Interviewer: The target is the virus tail fibre assembly protein, lambda gpK, from Morganellaceae.

Target sequence: MNIYFSPSECGFYPIADKPLYEAGAGWPSDALPISDEDYHTLLAGQIVGKTIMPGERGYPTLRDPLPPSAEEQRQQAESEKRQLLGVAKEKIAIWQDAMDLGMATNAEKITLTEWRKYRVLLNRVDCSTAPDIDWPEQPK

Starting minibinder: SRREQRRRNRIILQAARFASENPEYFESASDEDKRKLREKLYSILRQTSSPKVRAEILEFLREKYGD

Here is the predicted structure of the unmutated complex.
Amino acid sequence: MNIYFSPSECGFYPIADKPLYEAGAGWPSDALPISDEDYHTLLAGQIVGKTIMPGERGYPTLRDPLPPSAEEQRQQAESEKRQLLGVAKEKIAIWQDAMDLGMATNAEKITLTEWRKYRVLLNRVDCSTAPDIDWPEQPK
Amino acid sequence: SRREQRRRNRIILQAARFASENPEYFESASDEDKRKLREKLYSILRQTSSPKVRAEILEFLREKYGD
Repeated sequence: MNIYFSPSECGFYPIADKPLYEAGAGWPSDALPISDEDYHTLLAGQIVGKTIMPGERGYPTLRDPLPPSAEEQRQQAESEKRQLLGVAKEKIAIWQDAMDLGMATNAEKITLTEWRKYRVLLNRVDCSTAPDIDWPEQPK
Repeated sequence: SRREQRRRNRIILQAARFASENPEYFESASDEDKRKLREKLYSILRQTSSPKVRAEILEFLREKYGD
């Protein structure tokens, strides 16, 4: 058996790494051998959003994912806000050059105004209210 | 709760390594599941100061997501 699972640590331990663990924090005393087939199935499940947890007698199994914590939801919202602000910055820069050169059409002036308004509203978004966030509607 | 998050992060990193070695599992995942994995990796980047862990995640994000 090439792979072990520790129910208490909830993690996988390849036997090839055993000397490294023994030289450091130690090899887990509750390590259970798992088949290579099960190891691959478990990690594939993790890729598609399942959670790996100890099952009967400690053998690892897949469960549905836990709901995100309030802190995780806030961080996800902060990341989304940052990405949307980046998009707005790029869109505004495109039309700002036309304005600066006196080349902007009336349609381009309207588009620039809509993106600037969007950026103002977006910057005011309070991510501490995640997941209940009222995202401003992005211009076309 | 920190201890539980670190355990989950370890498994996420093992899954990312597995996906690098076995690309078909990543390629067959839905766009939503790929997006969720990307978010989890960025969350780990915000939590860790380990240069080795950071380098591993950044390489994965570059290769799989173009980041």

Designer: Every structure and outcome here is computed, not measured.

Interviewer: The first design changes F to Y at binder position 26, in helix 2, which grazes target I47. Does it bind better or worse than the start?

Designer: Neither; predicted binding is about the same. The tyrosine makes no lasting target contact, so the position seems peripheral. The start remains the reference, the design we build on.

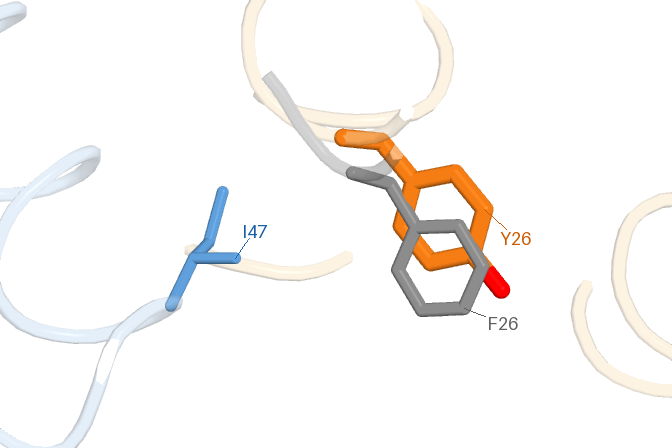
F to Y at position 26 near target I47, with the old side chain gray, the new one orange and target residues blue. In every panel, a dashed line is a polar contact in that particular model; the text goes by what most predictions agree on, which may be fewer bonds.

Interviewer: Suppose we change D to M at position 33, in helix 3, against target V48. Is that a poorer binder?

Designer: No, a better one in the prediction, and it becomes the reference. The pose shifts, and methionine touches target A44, I47 and V48, a nonpolar patch that probably suits it better than a charge.

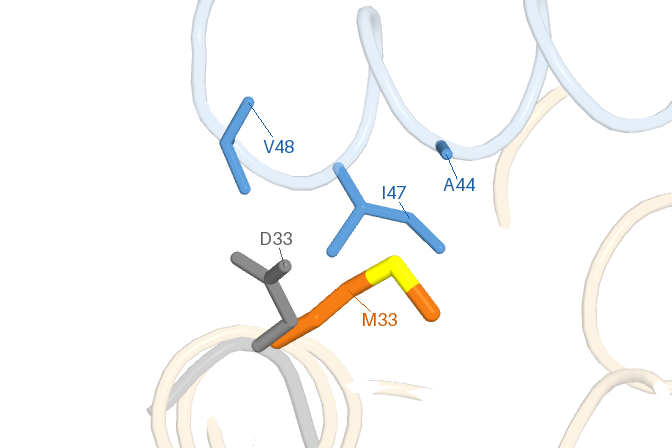
D to M at position 33 with target A44, I47 and V48, the old binder laid onto the new pose.

Interviewer: Binder Y25, in helix 2, now rests on target H40. How does Y to Q at position 25 rank?

Designer: Far below the reference, with no reliable predicted pose. Glutamine may be unable to replace the ring's broad contact with histidine.

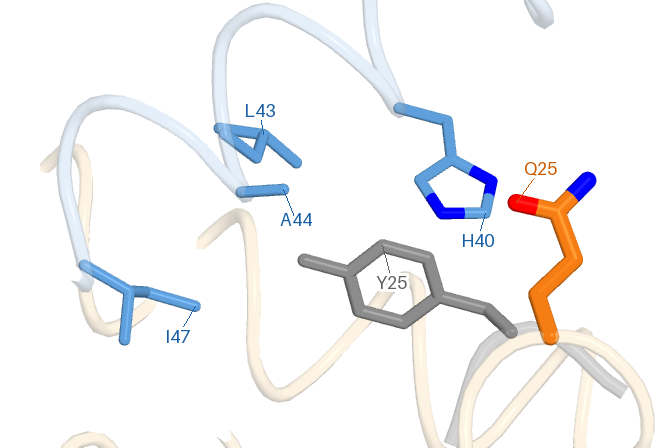
Y to Q at position 25, overlaid on the earlier pose, with target H40, L43, A44 and I47.

Interviewer: In helix 1, binder F18 lies against target Y39, H40 and L43. Is F to I at position 18 predicted to bind more strongly?

Designer: No, far more weakly, and its placement is uncertain. A shorter, branched side chain probably cannot cover that surface as a ring does.

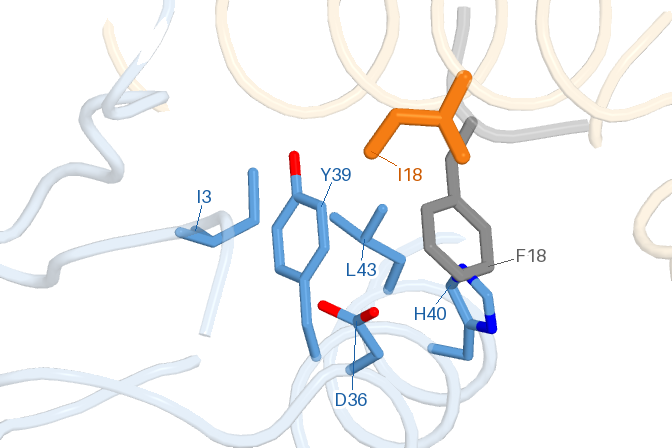
F to I at position 18, with target D36, Y39, H40 and L43.

Interviewer: R to I at position 10 replaces a helix 1 residue that only brushes target Y21. Better or worse?

Designer: Worse; predicted binding drops sharply, and no dependable pose emerges. That faint contact doesn't explain so large a loss.

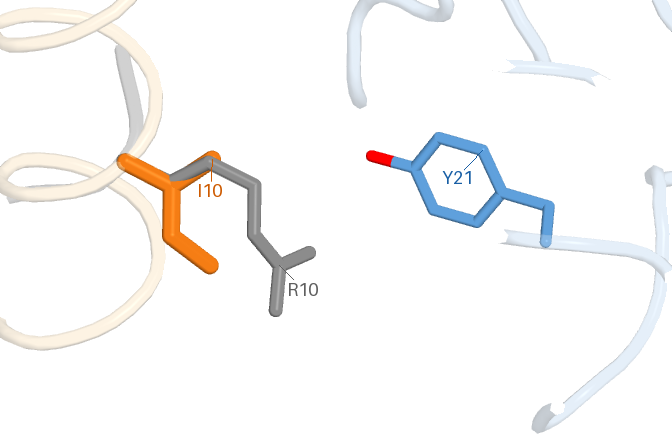
R to I at position 10, overlaid on the earlier pose, with target Y21.

Interviewer: Binder A15, in helix 1, sits against target L43 and I47. Would A to Q at position 15 make a poorer binder?

Designer: Yes, a far poorer one by prediction, without a settled pose. There is probably too little room for glutamine.

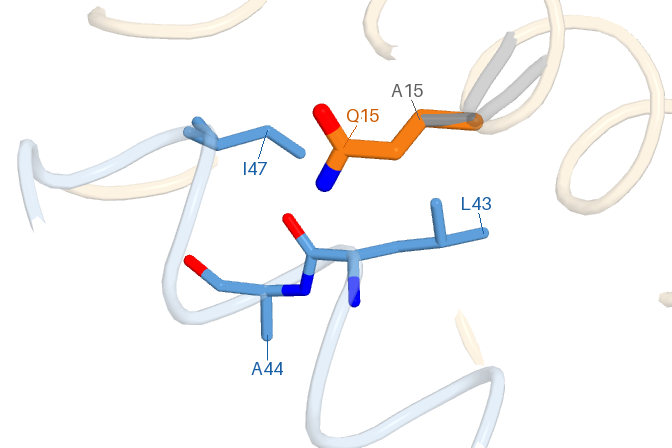
A to Q at position 15, overlaid on the earlier pose, with target L43, A44 and I47.

Interviewer: Binder R17, in helix 1, forms a salt bridge with target D17. Where does R to N at position 17 rank?

Designer: Level with the reference in predicted binding, so we keep arginine. The bridge disappears, while binder R10 gains a hydrogen bond to the target's F12 backbone. The bridge seems dispensable, or its loss is offset.

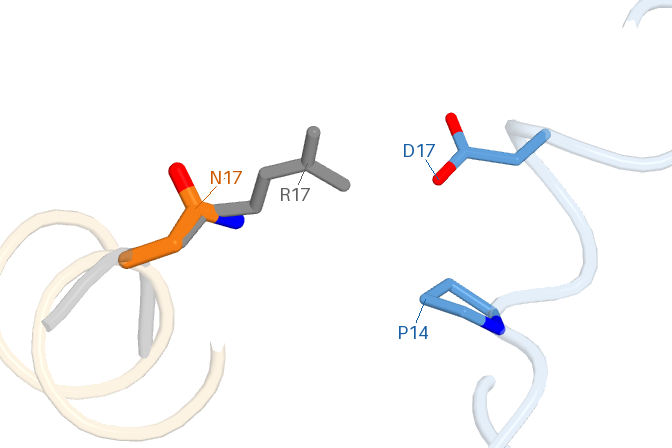
R to N at position 17, with target P14 and D17.

Interviewer: Binder R7, in helix 1, touches target C10 and hydrogen-bonds to the target's E9 backbone. Does R to K at position 7 strengthen predicted binding?

Designer: No, it appears far weaker, with no trustworthy pose. Lysine keeps the charge, so arginine's reach or hydrogen-bonding geometry probably matters.

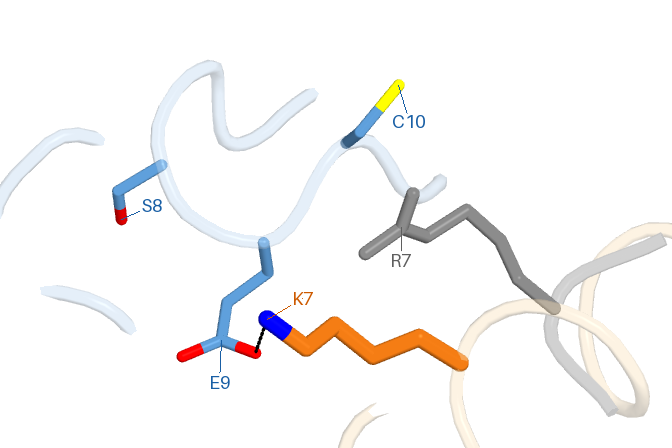
R to K at position 7, with target S8, E9 and C10.

Interviewer: Next is F to Y at position 18, the ring against target Y39, H40 and L43. Better or worse?

Designer: Better; predicted binding improves greatly, and Y18 joins M33 in the reference. Tyrosine keeps those contacts, while hydrogen bonds appear from the binder's R8 backbone to target Q46 and from binder Y25 to the target's A44 backbone. The added hydroxyl has no evident partner, so it may help indirectly.

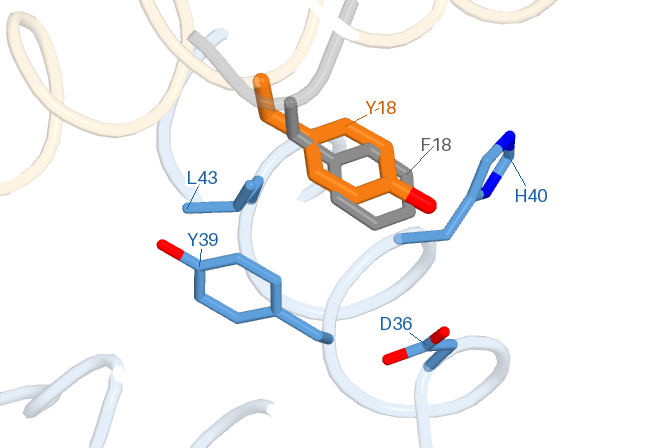
F to Y at position 18, with target D36, Y39, H40 and L43.

Interviewer: Suppose we combine R to V at position 7, which touches target C10, with E to W at position 32, a helix 3 site without stable target contact. Is that poorer?

Designer: Yes, far poorer in the prediction, and its position is unresolved. Losing R7 fits the lysine result, but the two effects can't be separated.

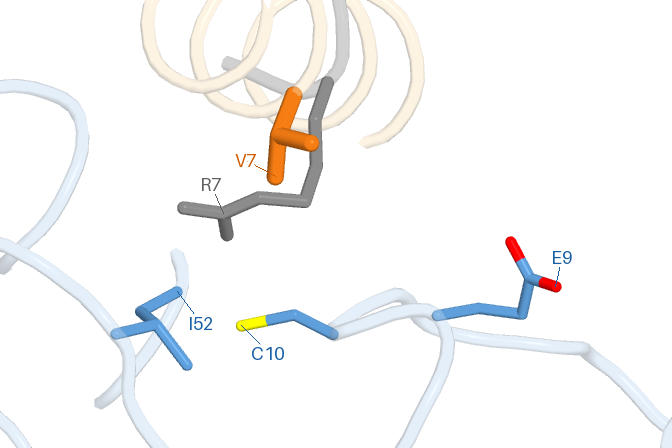
R to V at position 7, with target E9, C10 and I52.

Interviewer: Binder I11, in helix 1, nestles among target F12, Q46 and I52. How does I to N at position 11 rank?

Designer: Far below the reference in predicted binding. Asparagine still touches target F12 and hydrogen-bonds to Q46, but loses I52, and neighbouring packing thins. A polar bond apparently cannot replace that hydrophobic fit.

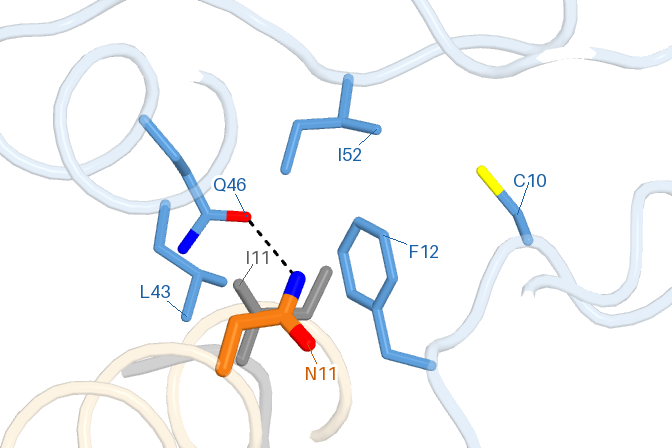
I to N at position 11, with target F12, Q46 and I52.

Interviewer: Is A to L at position 15, against target L43 and I47, predicted to bind more strongly?

Designer: No, far more weakly, with no convincing pose. Leucine and glutamine both fare badly, suggesting that size is the problem.

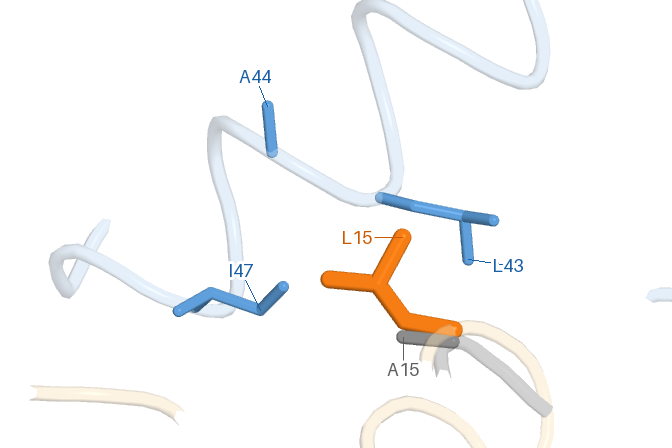
A to L at position 15, overlaid on the earlier pose, with target L43, A44 and I47.

Interviewer: Binder Y25 touches target H40 and bonds to the target's A44 backbone. Is Y to L at position 25 better or worse?

Designer: Worse; predicted binding falls steeply. Leucine settles against target A44 and I47 instead, and hydrogen bonds to target Q46 and Y21 vanish elsewhere. Leaving H40 and losing the hydroxyl may unseat the binder.

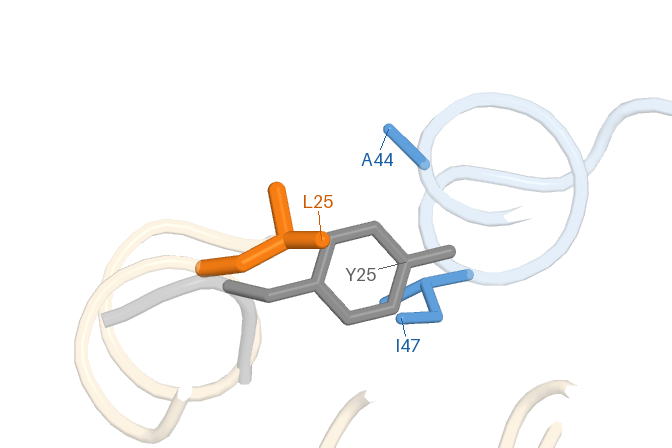
Y to L at position 25 with target A44 and I47, the old binder laid onto the new pose.

Interviewer: Take Y to V at position 25, that same H40 contact, plus R to Q at binder position 46, in helix 3, with no regular target partner. A poorer binder?

Designer: Yes, predicted to be far poorer, with no clear pose. Valine may be too short to reach target H40, though either substitution could contribute.

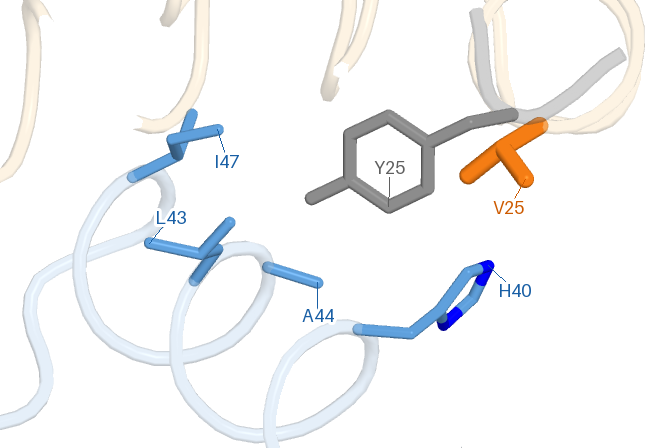
Y to V at position 25, overlaid on the earlier pose, with target H40, L43, A44 and I47.

Interviewer: How about R to H at position 7, beside target C10, with K to V at position 36, in helix 3 against target I47 and V48?

Designer: It is predicted to rank far below the reference. Valine keeps both contacts, but histidine loses hold of the target, and binder I11 leaves target F12 and I52. That points toward position 7 without isolating it.

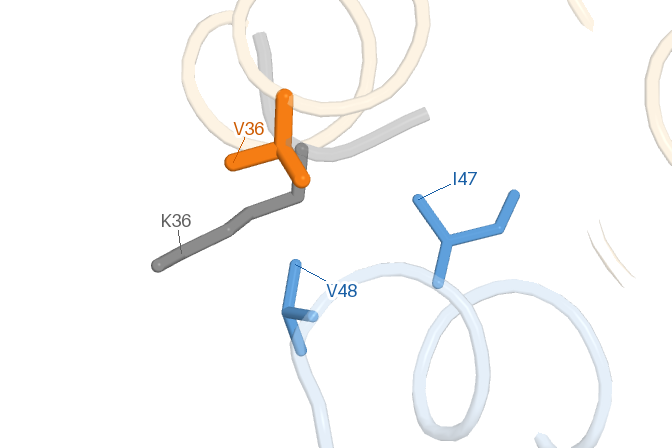
K to V at position 36, with target I47 and V48.

Interviewer: Binder I12, in helix 1, touches target I47. Is I to L at position 12 predicted to bind more strongly?

Designer: No, it appears weaker. Leucine still touches I47, and binder R3 gains a salt bridge with target E9, so the contacts leave the drop unexplained.

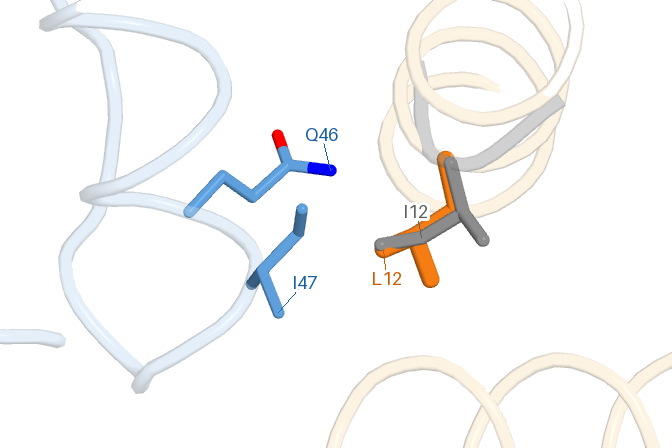
I to L at position 12, with target Q46 and I47.

Interviewer: Binder L37 meets target I47 from helix 3. Is L to F at position 37 better or worse?

Designer: Much worse in predicted binding, with no reliable placement. The larger ring may crowd the packing around I47.

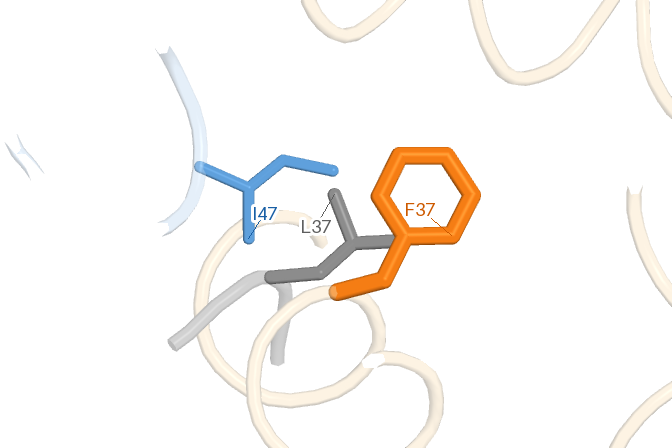
L to F at position 37, with target I47.

Interviewer: Suppose we pair Y to R at position 25, which contacts target H40 and A44, with A to Y at position 29, a loop site lacking steady target contact. Is that poorer?

Designer: No, it is predicted to be better, and becomes the reference. R25 forms salt bridges with target D36 and E37, and both new residues touch and hydrogen-bond to target H40. Binder Y18 also bonds to target D36. This polar network probably helps, but neither substitution can take sole credit.

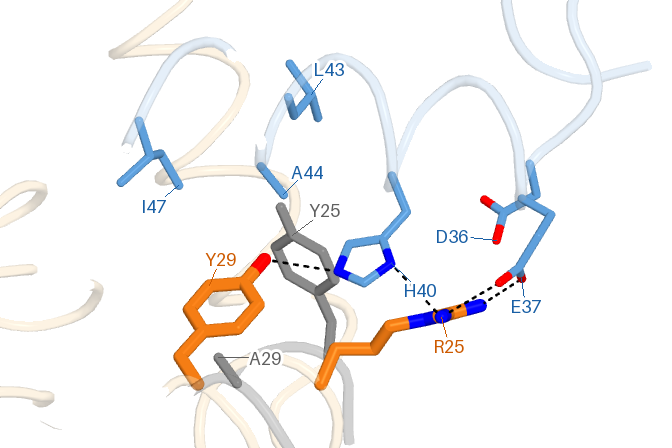
Y to R at position 25 and A to Y at position 29, with target D36, E37 and H40.

Interviewer: Which design is best overall?

Designer: That one, carrying Y18, R25, Y29 and M33. It is predicted to bind far better than the start, with a confidently modelled interface.

Final sequence: SRREQRRRNRIILQAARYASENPERFESYSDEMKRKLREKLYSILRQTSSPKVRAEILEFLREKYGD

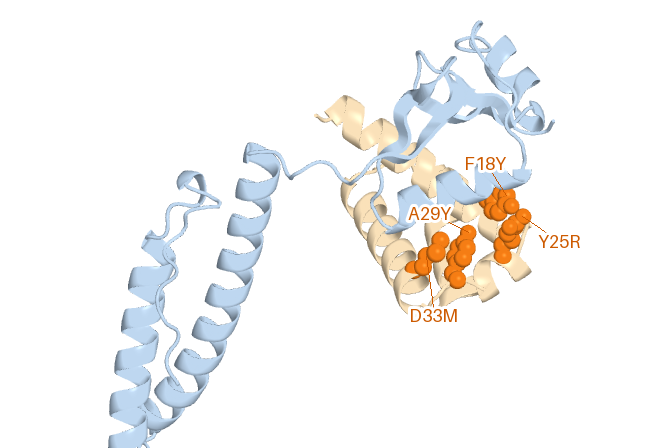
The final complex, target pale blue and binder pale orange, with side chains that differ from the start as orange spheres.

Interviewer: What does this target want from a binder?

Designer: Along binder helix 1, the predictions favor arginines at 7 and 10, isoleucines at 11 and 12, a small alanine at 15 and tyrosine at 18. In helix 3, they favor nonpolar M33 and L37 around target I47. Near target D36, E37 and H40, they favor R25 and Y29 together.

They disfavor extra bulk at binder positions 15 and 37, a polar residue at 11, losing the ring at 18, and glutamine or leucine at 25. Even conservative substitutions, such as lysine at 7 or leucine at 12, weaken predicted binding.